Scientist: The target is a TfoX N-terminal domain-containing protein from Acetobacteraceae.

Target sequence: MRQPDRLADLVVELLDPLGPVSARRMFGGVGLFHRGLMFGLIVRDELFLKAGAANLAAFEAAGEAAFSYETRTGTHTLRSYWRCPPDLLDDGETFRDWARKAIEAATEASRAKPKAPRRRATGP

Starting nanobody, numbered sequentially: QVQLVESGGGLVQPRGSLRLSCAASGFTFDPFMMSWYRQAPGKEREMVSTILISNGSTNYSDSVKGRFTISRDNAKNTVYLHMNSLKPEDTAVYYCNAIKDGEEPWGQGTQVTVSS

Colleague: Every structure and binding outcome here is computed rather than measured.

Scientist: Take M33F/S57Y/E104R. The binder's Met33 and Ser57 touch target Phe27, Met33 also reaches Met38, and Glu104 pairs with target Lys50 and hydrogen-bonds to Ser80. Would this variant bind better or worse than its parent?

Colleague: Far worse, by prediction, with no reliable bound arrangement. Arginine may repel Lys50, and two new rings may crowd Phe27, but their effects can't be separated here.

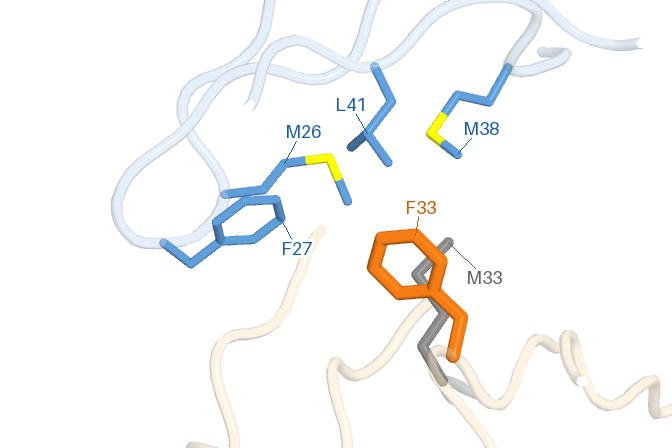
M33F beside target Met26, Phe27 and Met38, with the old side chain gray, the new one orange and target residues blue. Dashes in these pictures mark polar contacts in a single prediction; the discussion ignores those that don't recur across predictions.

Scientist: In T50N/N59D/E104Y, Glu104 changes again, along with Thr50, which rests on target Phe27, and Asn59, which hydrogen-bonds to target Arg24 and the Arg25 backbone. Is binding diminished?

Colleague: Yes, predicted binding falls. Asp59 forms a salt bridge with Arg24 but loses the backbone bond, while Asn50 and Tyr104 only graze the target. The new charge pair probably can't repay those losses, including the bridge to Lys50.

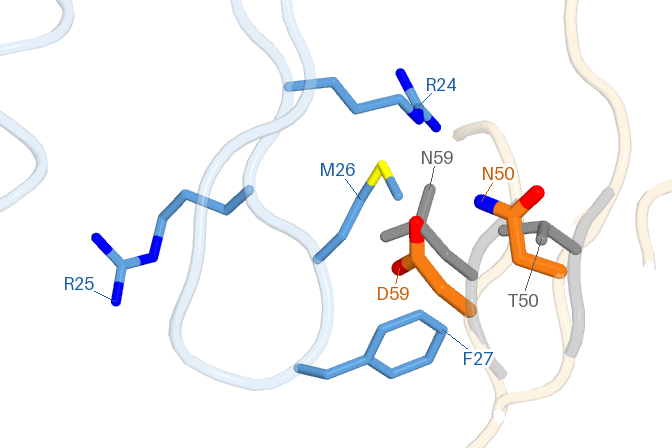
N59D and T50N near target Arg24, Arg25, Met26 and Phe27.

Scientist: Weaker or stronger with F32Y/L52Q/S54N? Phe32 lies against target Phe67, Tyr69 and Leu78, Leu52 against Phe27, and Ser54 just brushes Thr71.

Colleague: Much weaker in the prediction. Tyr32 loses Leu78, Gln52 hardly reaches Phe27, and Asn54 merely skims target Glu70. Adding polar groups to two hydrophobic contacts is a plausible cause.

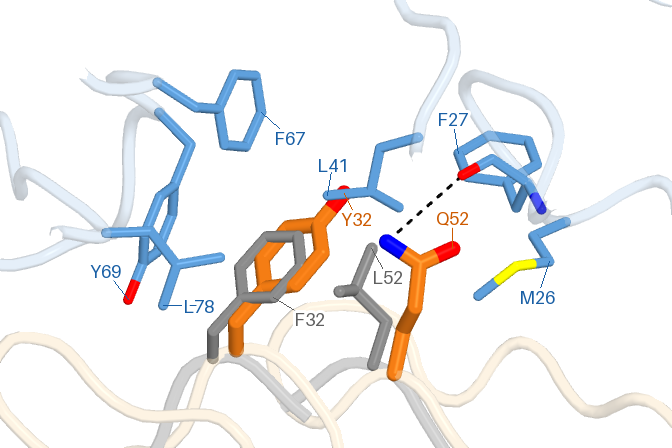
F32Y and L52Q with target Phe27, Phe67, Tyr69 and Leu78.

Scientist: Asp101, in CDR3, touches target Thr77. If D101G were made, would binding suffer?

Colleague: Yes, it is predicted to suffer. Gly101 makes a backbone-to-backbone hydrogen bond with target Arg79, but the Thr77 contact goes, as does binder Thr50's contact with Phe27. Glycine's flexibility may cost more than one bond returns.

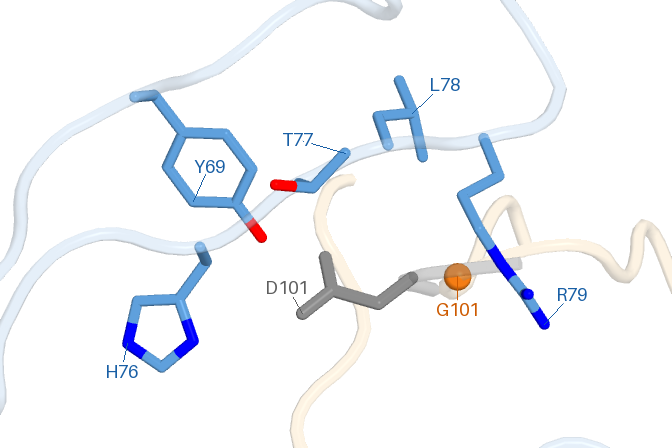
D101G alongside target Thr77, Leu78 and Arg79.

Scientist: Say whether M33F/D101G/G102Y hurts or helps. Met33 touches target Phe27 and Met38, Asp101 touches Thr77, and Gly102 only grazes Arg79.

Colleague: It helps predicted binding, and this variant becomes the parent. Phe33 adds target Met26 to its contacts, Gly101 bonds to the backbones of Arg79 and Ser80, and Tyr102 lies against Arg79, although Glu104 lets go of Ser80. Since D101G alone does worse, the glycine may pay off only with a neighboring ring to steady the loop.

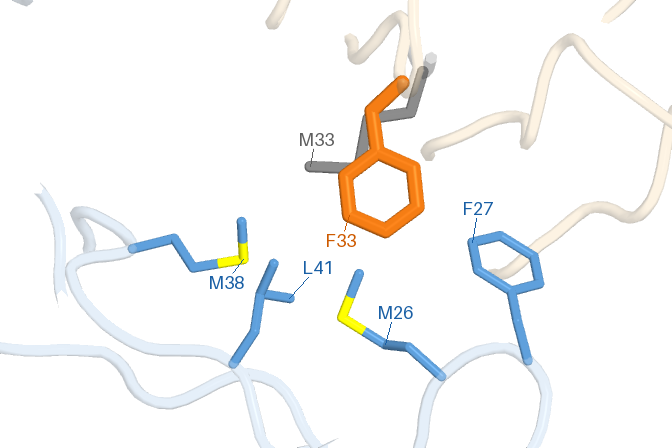
M33F among target Met26, Phe27, Met38 and Leu41.

Scientist: L52V/G101N/Y102W alters those two loop contacts with target Arg79 and shortens Leu52 on Phe27. Better or worse than the new parent?

Colleague: Worse, as modelled. Asn101 keeps the backbone pairing and adds a bond to Arg79, and Trp102 also reaches target Leu56. Val52 still touches Phe27, but the binder's Ser57 and Asn59 no longer do. Looser packing around that ring may outweigh the CDR3 gains.

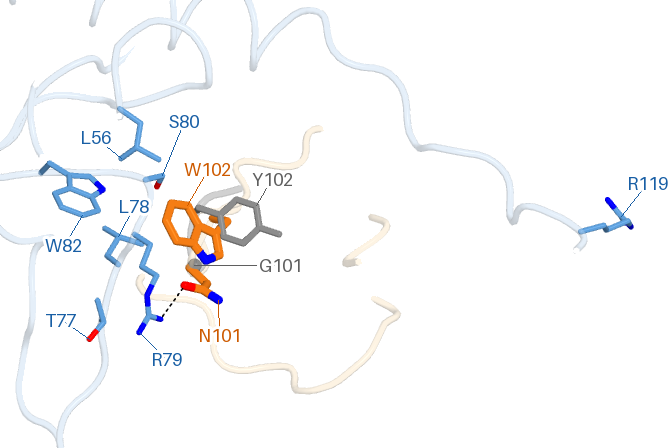
G101N and Y102W near target Leu56, Arg79 and Ser80.

Scientist: What about P31D/T58S/Y102D? Pro31 lightly touches target Tyr69, Thr58 lightly touches Phe27, and Tyr102 rests on Arg79. Does binding diminish?

Colleague: Yes, sharply in the prediction, and the binder shifts position. Asp31 bonds through the backbone to Tyr69, Asp102 to target Thr77, and Ser58 has no lasting contact. Binder Phe32 loses all three of its partners, a likely cost, though no single substitution can be blamed.

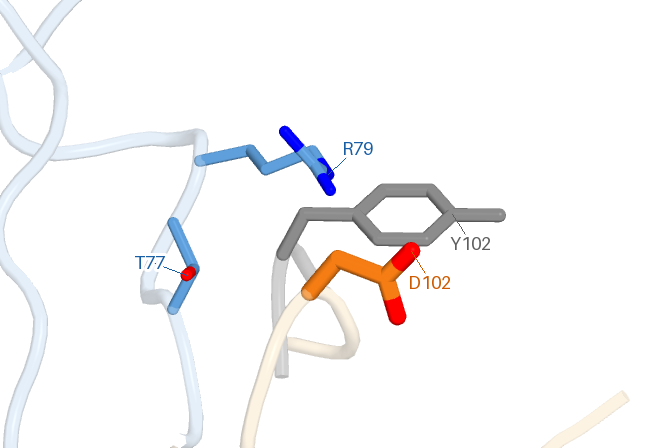
Y102D with target Thr77 and Arg79, the old binder overlaid on the new pose.

Scientist: F32V alone, then, replacing the ring against target Phe67, Tyr69 and Leu78. Weaker or stronger?

Colleague: Weaker, the prediction says. Val32 keeps Tyr69 and Leu78 but loses Phe67, and binder Phe33 slips off target Met38. Valine seems too short to span the patch.

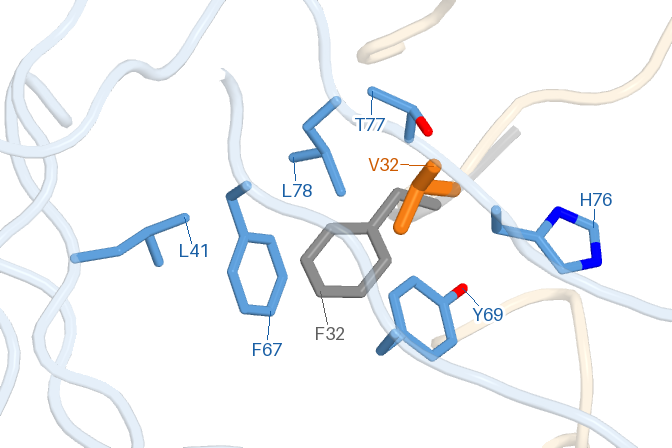
F32V facing target Phe67, Tyr69 and Leu78.

Scientist: Ile99 in CDR3 nestles against target Leu78 and Tyr81. Would binding suffer with I99V?

Colleague: Yes, computed binding drops. Val99 holds Leu78 but no longer reaches Tyr81, and binder Phe33 loses target Met26. Removing one carbon probably leaves a gap in the hydrophobic packing.

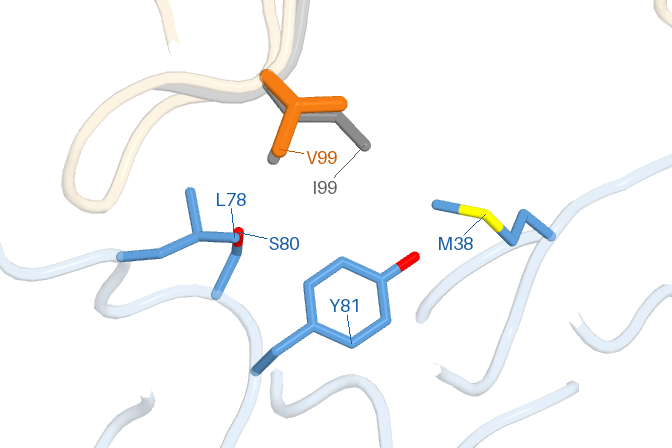
I99V next to target Met38, Leu78 and Tyr81.

Scientist: Does N59S hurt or help? Asn59 hydrogen-bonds to target Arg24 and the Arg25 backbone, and touches Phe27.

Colleague: It hurts the predicted binding. Ser59 retains only the Phe27 contact. An amide can both donate and accept hydrogen bonds at a reach that serine apparently can't match.

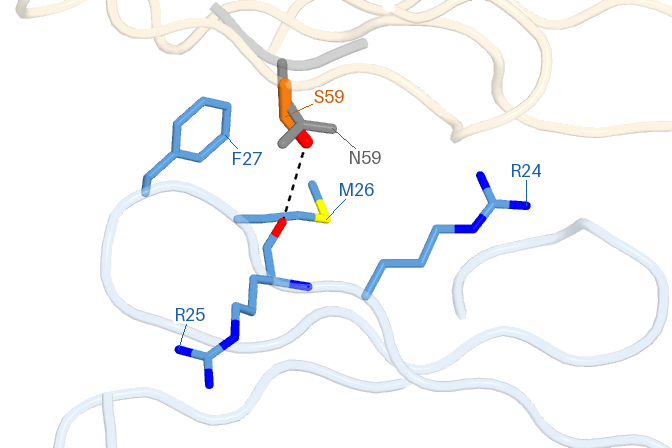
N59S with target Arg24, Arg25 and Phe27.

Scientist: F33M restores methionine where Phe33 meets target Met26, Phe27 and Met38. Would that bind better or worse?

Colleague: Neither; the prediction is about the same, so Phe33 stays. Met33 keeps only Met38, while binder Asn59 picks up Met26. Either hydrophobic residue seems to serve, suggesting that the earlier gain comes mainly from Gly101 and Tyr102 together.

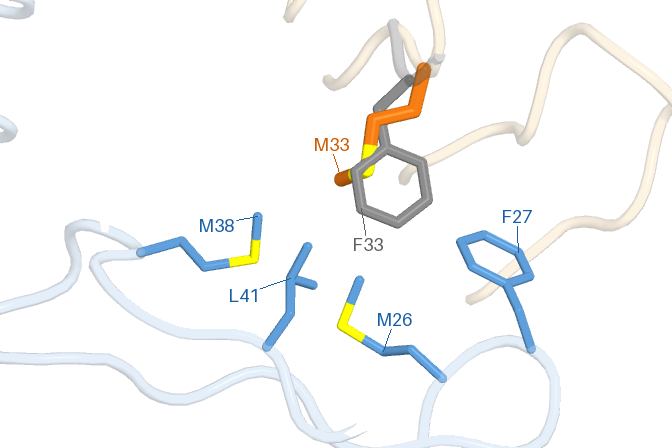
F33M beside target Met26, Phe27 and Met38.

Scientist: Consider F32S/G101E/E103D. Phe32 covers target Phe67, Tyr69 and Leu78, Gly101 pairs with the Arg79 and Ser80 backbones, and Glu103 scarcely touches Ser80. Is binding diminished?

Colleague: No, predicted binding is about level, and the parent stays. Ser32 touches only Tyr69 but hydrogen-bonds to it. Glu101 keeps the backbone bond to Arg79 and adds a salt bridge, binder Tyr102 also bonds to Arg79, and Asp103 makes no stable contact. These polar gains may offset the missing ring.

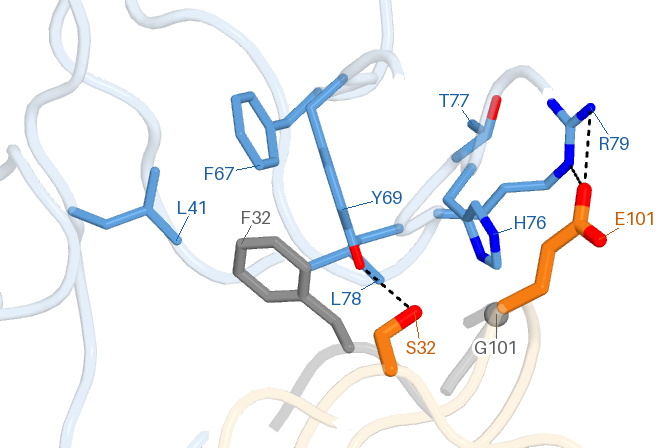
G101E and F32S with target Phe67, Tyr69, Leu78 and Arg79.

Scientist: Ser57 in CDR2 sits against target Phe27. Weaker or stronger with S57Y?

Colleague: Predicted to be far weaker. Tyr57 still touches Phe27, but binder Asn59 loses its contact there. That small change hardly explains so large a drop; crowding is one possibility. This substitution could also account for much of the first variant's result.

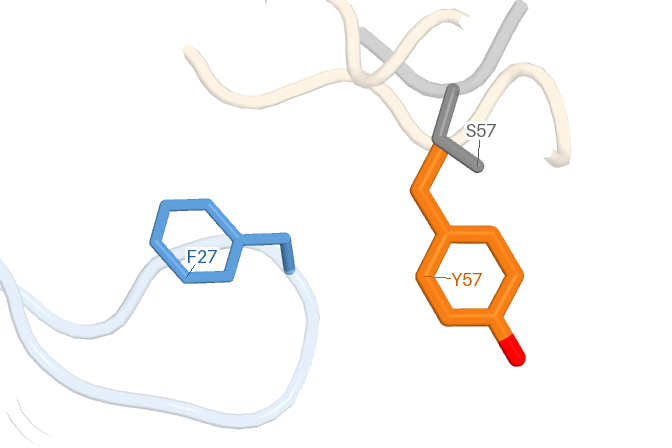
S57Y against target Phe27.

Scientist: Glu104 forms a salt bridge with target Lys50 and touches Ala109. If E104D were made, would binding suffer?

Colleague: No, it is expected to improve, and this becomes the parent. Asp104 keeps the bridge and hydrogen-bonds to target Ser80, though binder Gly101 loses its backbone pairing with Ser80. Binder Glu44 also gains a bridge to target Arg35. The shorter acid may hold Lys50 and Ser80 together with less flexibility to give up.

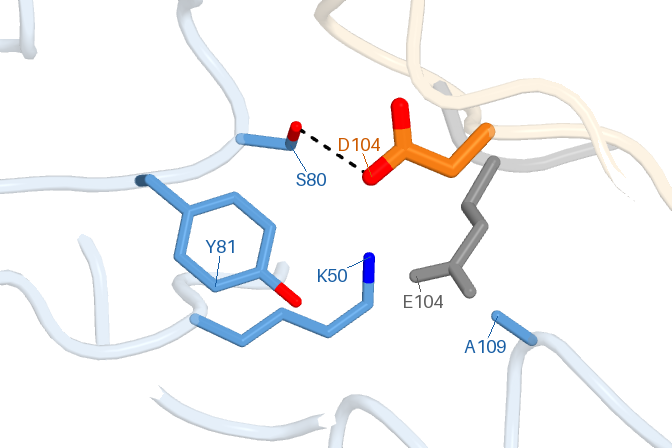
E104D near target Lys50, Ser80 and Ala109.

Scientist: Tell me whether F32L/E103K/D104E hurts or helps. Phe32 contacts target Phe67, Tyr69 and Leu78, Glu103 skims Ala109, and Asp104 holds Lys50 and Ser80.

Colleague: It hurts greatly in the prediction. Leu32 touches only Tyr69, Lys103 finds no regular partner, and Glu104 keeps Lys50 but drops the Ser80 bond. Undoing the aspartate's gain while thinning the packing at 32 probably compounds the loss.

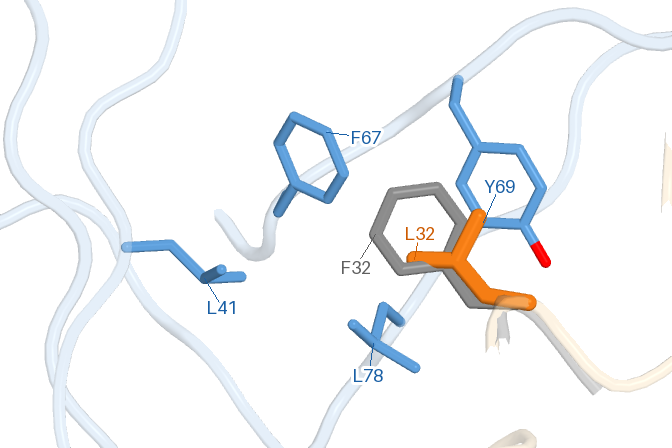
F32L facing target Phe67, Tyr69 and Leu78.

Scientist: L52Y puts a ring where Leu52 meets target Phe27. Better or worse than the parent?

Colleague: Far worse, as computed. Tyr52 still contacts Phe27, so the contacts don't explain it. The rigid, bulkier side chain may fit poorly there.

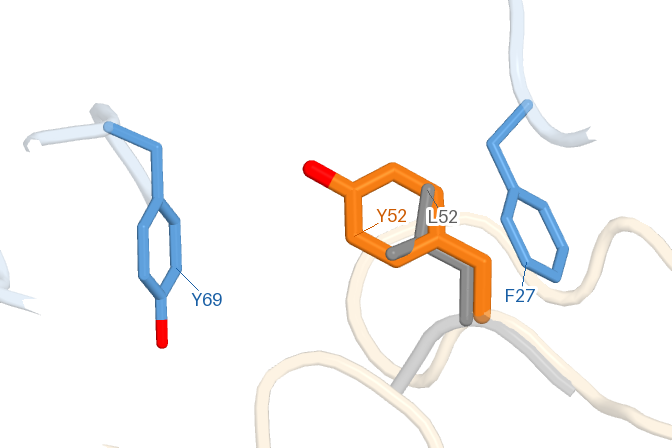
L52Y with target Phe27 and Tyr69.

Scientist: And L52D, at that same contact with Phe27? Is binding diminished?

Colleague: Yes, modelled binding declines. Aspartate makes no persistent contact, and binder Phe33 loses target Met38. A short, charged side chain is probably a poor partner for that nonpolar ring.

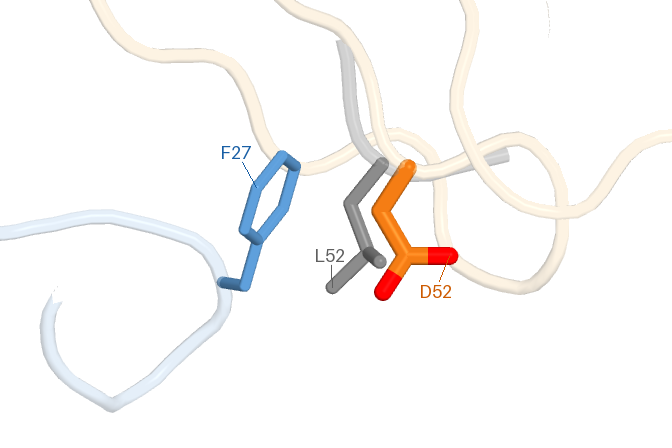
L52D beside target Phe27.

Scientist: Weaker or stronger with F33R/N59S/G101A? Phe33 contacts target Met26, Phe27 and Met38, Asn59 bonds to Arg24 and Arg25, and Gly101 now only brushes Leu78, Arg79 and Ser80.

Colleague: Much weaker by prediction, with no dependable placement on the target. N59S is already unfavorable alone, and arginine at 33 would push a charge into a hydrophobic patch. Alanine's share is unknown.

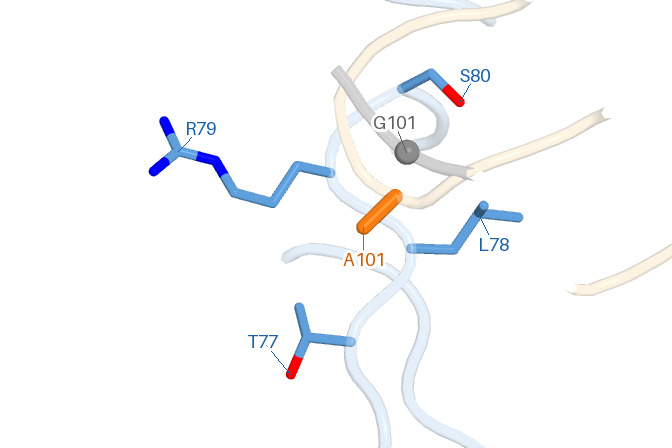
G101A near target Leu78, Arg79 and Ser80, with the variant overlaid on the earlier design's pose.

Scientist: Ile99 now touches target Met38, Leu78 and Tyr81. Would binding suffer with I99L?

Colleague: No, it is predicted to hold steady, and Ile99 stays. Leu99 loses Met38 but keeps Leu78 and Tyr81, and binder Gly101 regains its backbone bond with target Ser80. Given valine's result, reaching Tyr81 seems to matter more than branching.

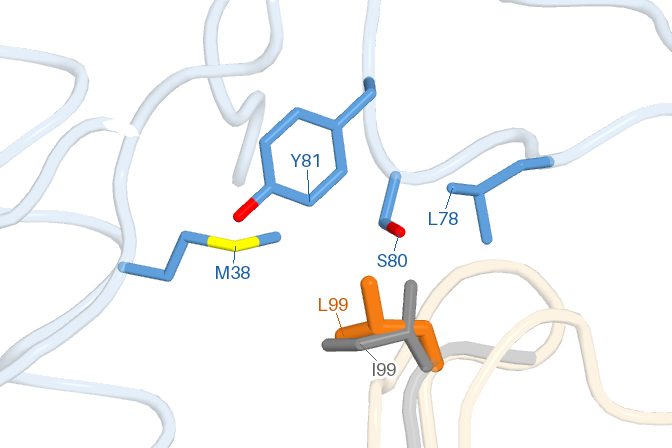
I99L among target Met38, Leu78 and Tyr81.

Scientist: Which design comes out best overall?

Colleague: The one carrying M33F/D101G/G102Y/E104D. It has a confidently modelled interface and is predicted to bind far better than the start.

Final sequence: QVQLVESGGGLVQPRGSLRLSCAASGFTFDPFFMSWYRQAPGKEREMVSTILISNGSTNYSDSVKGRFTISRDNAKNTVYLHMNSLKPEDTAVYYCNAIKGYEDPWGQGTQVTVSS

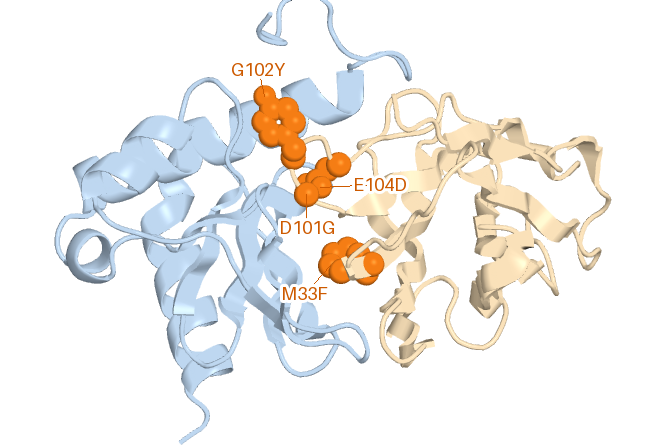
The final complex, with the target pale blue, the binder pale orange and side chains that differ from the start as orange spheres.

Scientist: So what does this target want from a binder?

Colleague: The predictions favor closely fitted packing around target Phe27: phenylalanine or methionine at binder position 33, leucine at 52, and the small Thr50 and Ser57. They favor Phe32 across target Phe67, Tyr69 and Leu78, although serine is tolerated in a variant with new bonds to Arg79. Position 99 suits isoleucine or leucine, long enough to reach target Tyr81.

Among polar contacts, they favor Asn59 for target Arg24 and the Arg25 backbone, and Asp104 for Lys50 and Ser80. Gly101 and Tyr102 are favored as a pair, though their contacts near target Arg79 are less prominent in the final model. The binder's framework also takes part, with Glu44 on target Arg35, Met47 on Arg24, Met26 and Phe33, and Trp106 on Leu37 and Ser110, but those positions are untested.

The predictions argue against tyrosine at 52 or 57, charge in the packing around Phe27, valine at 32 or 99, and giving up Asn59's hydrogen bonds or the acid at 104.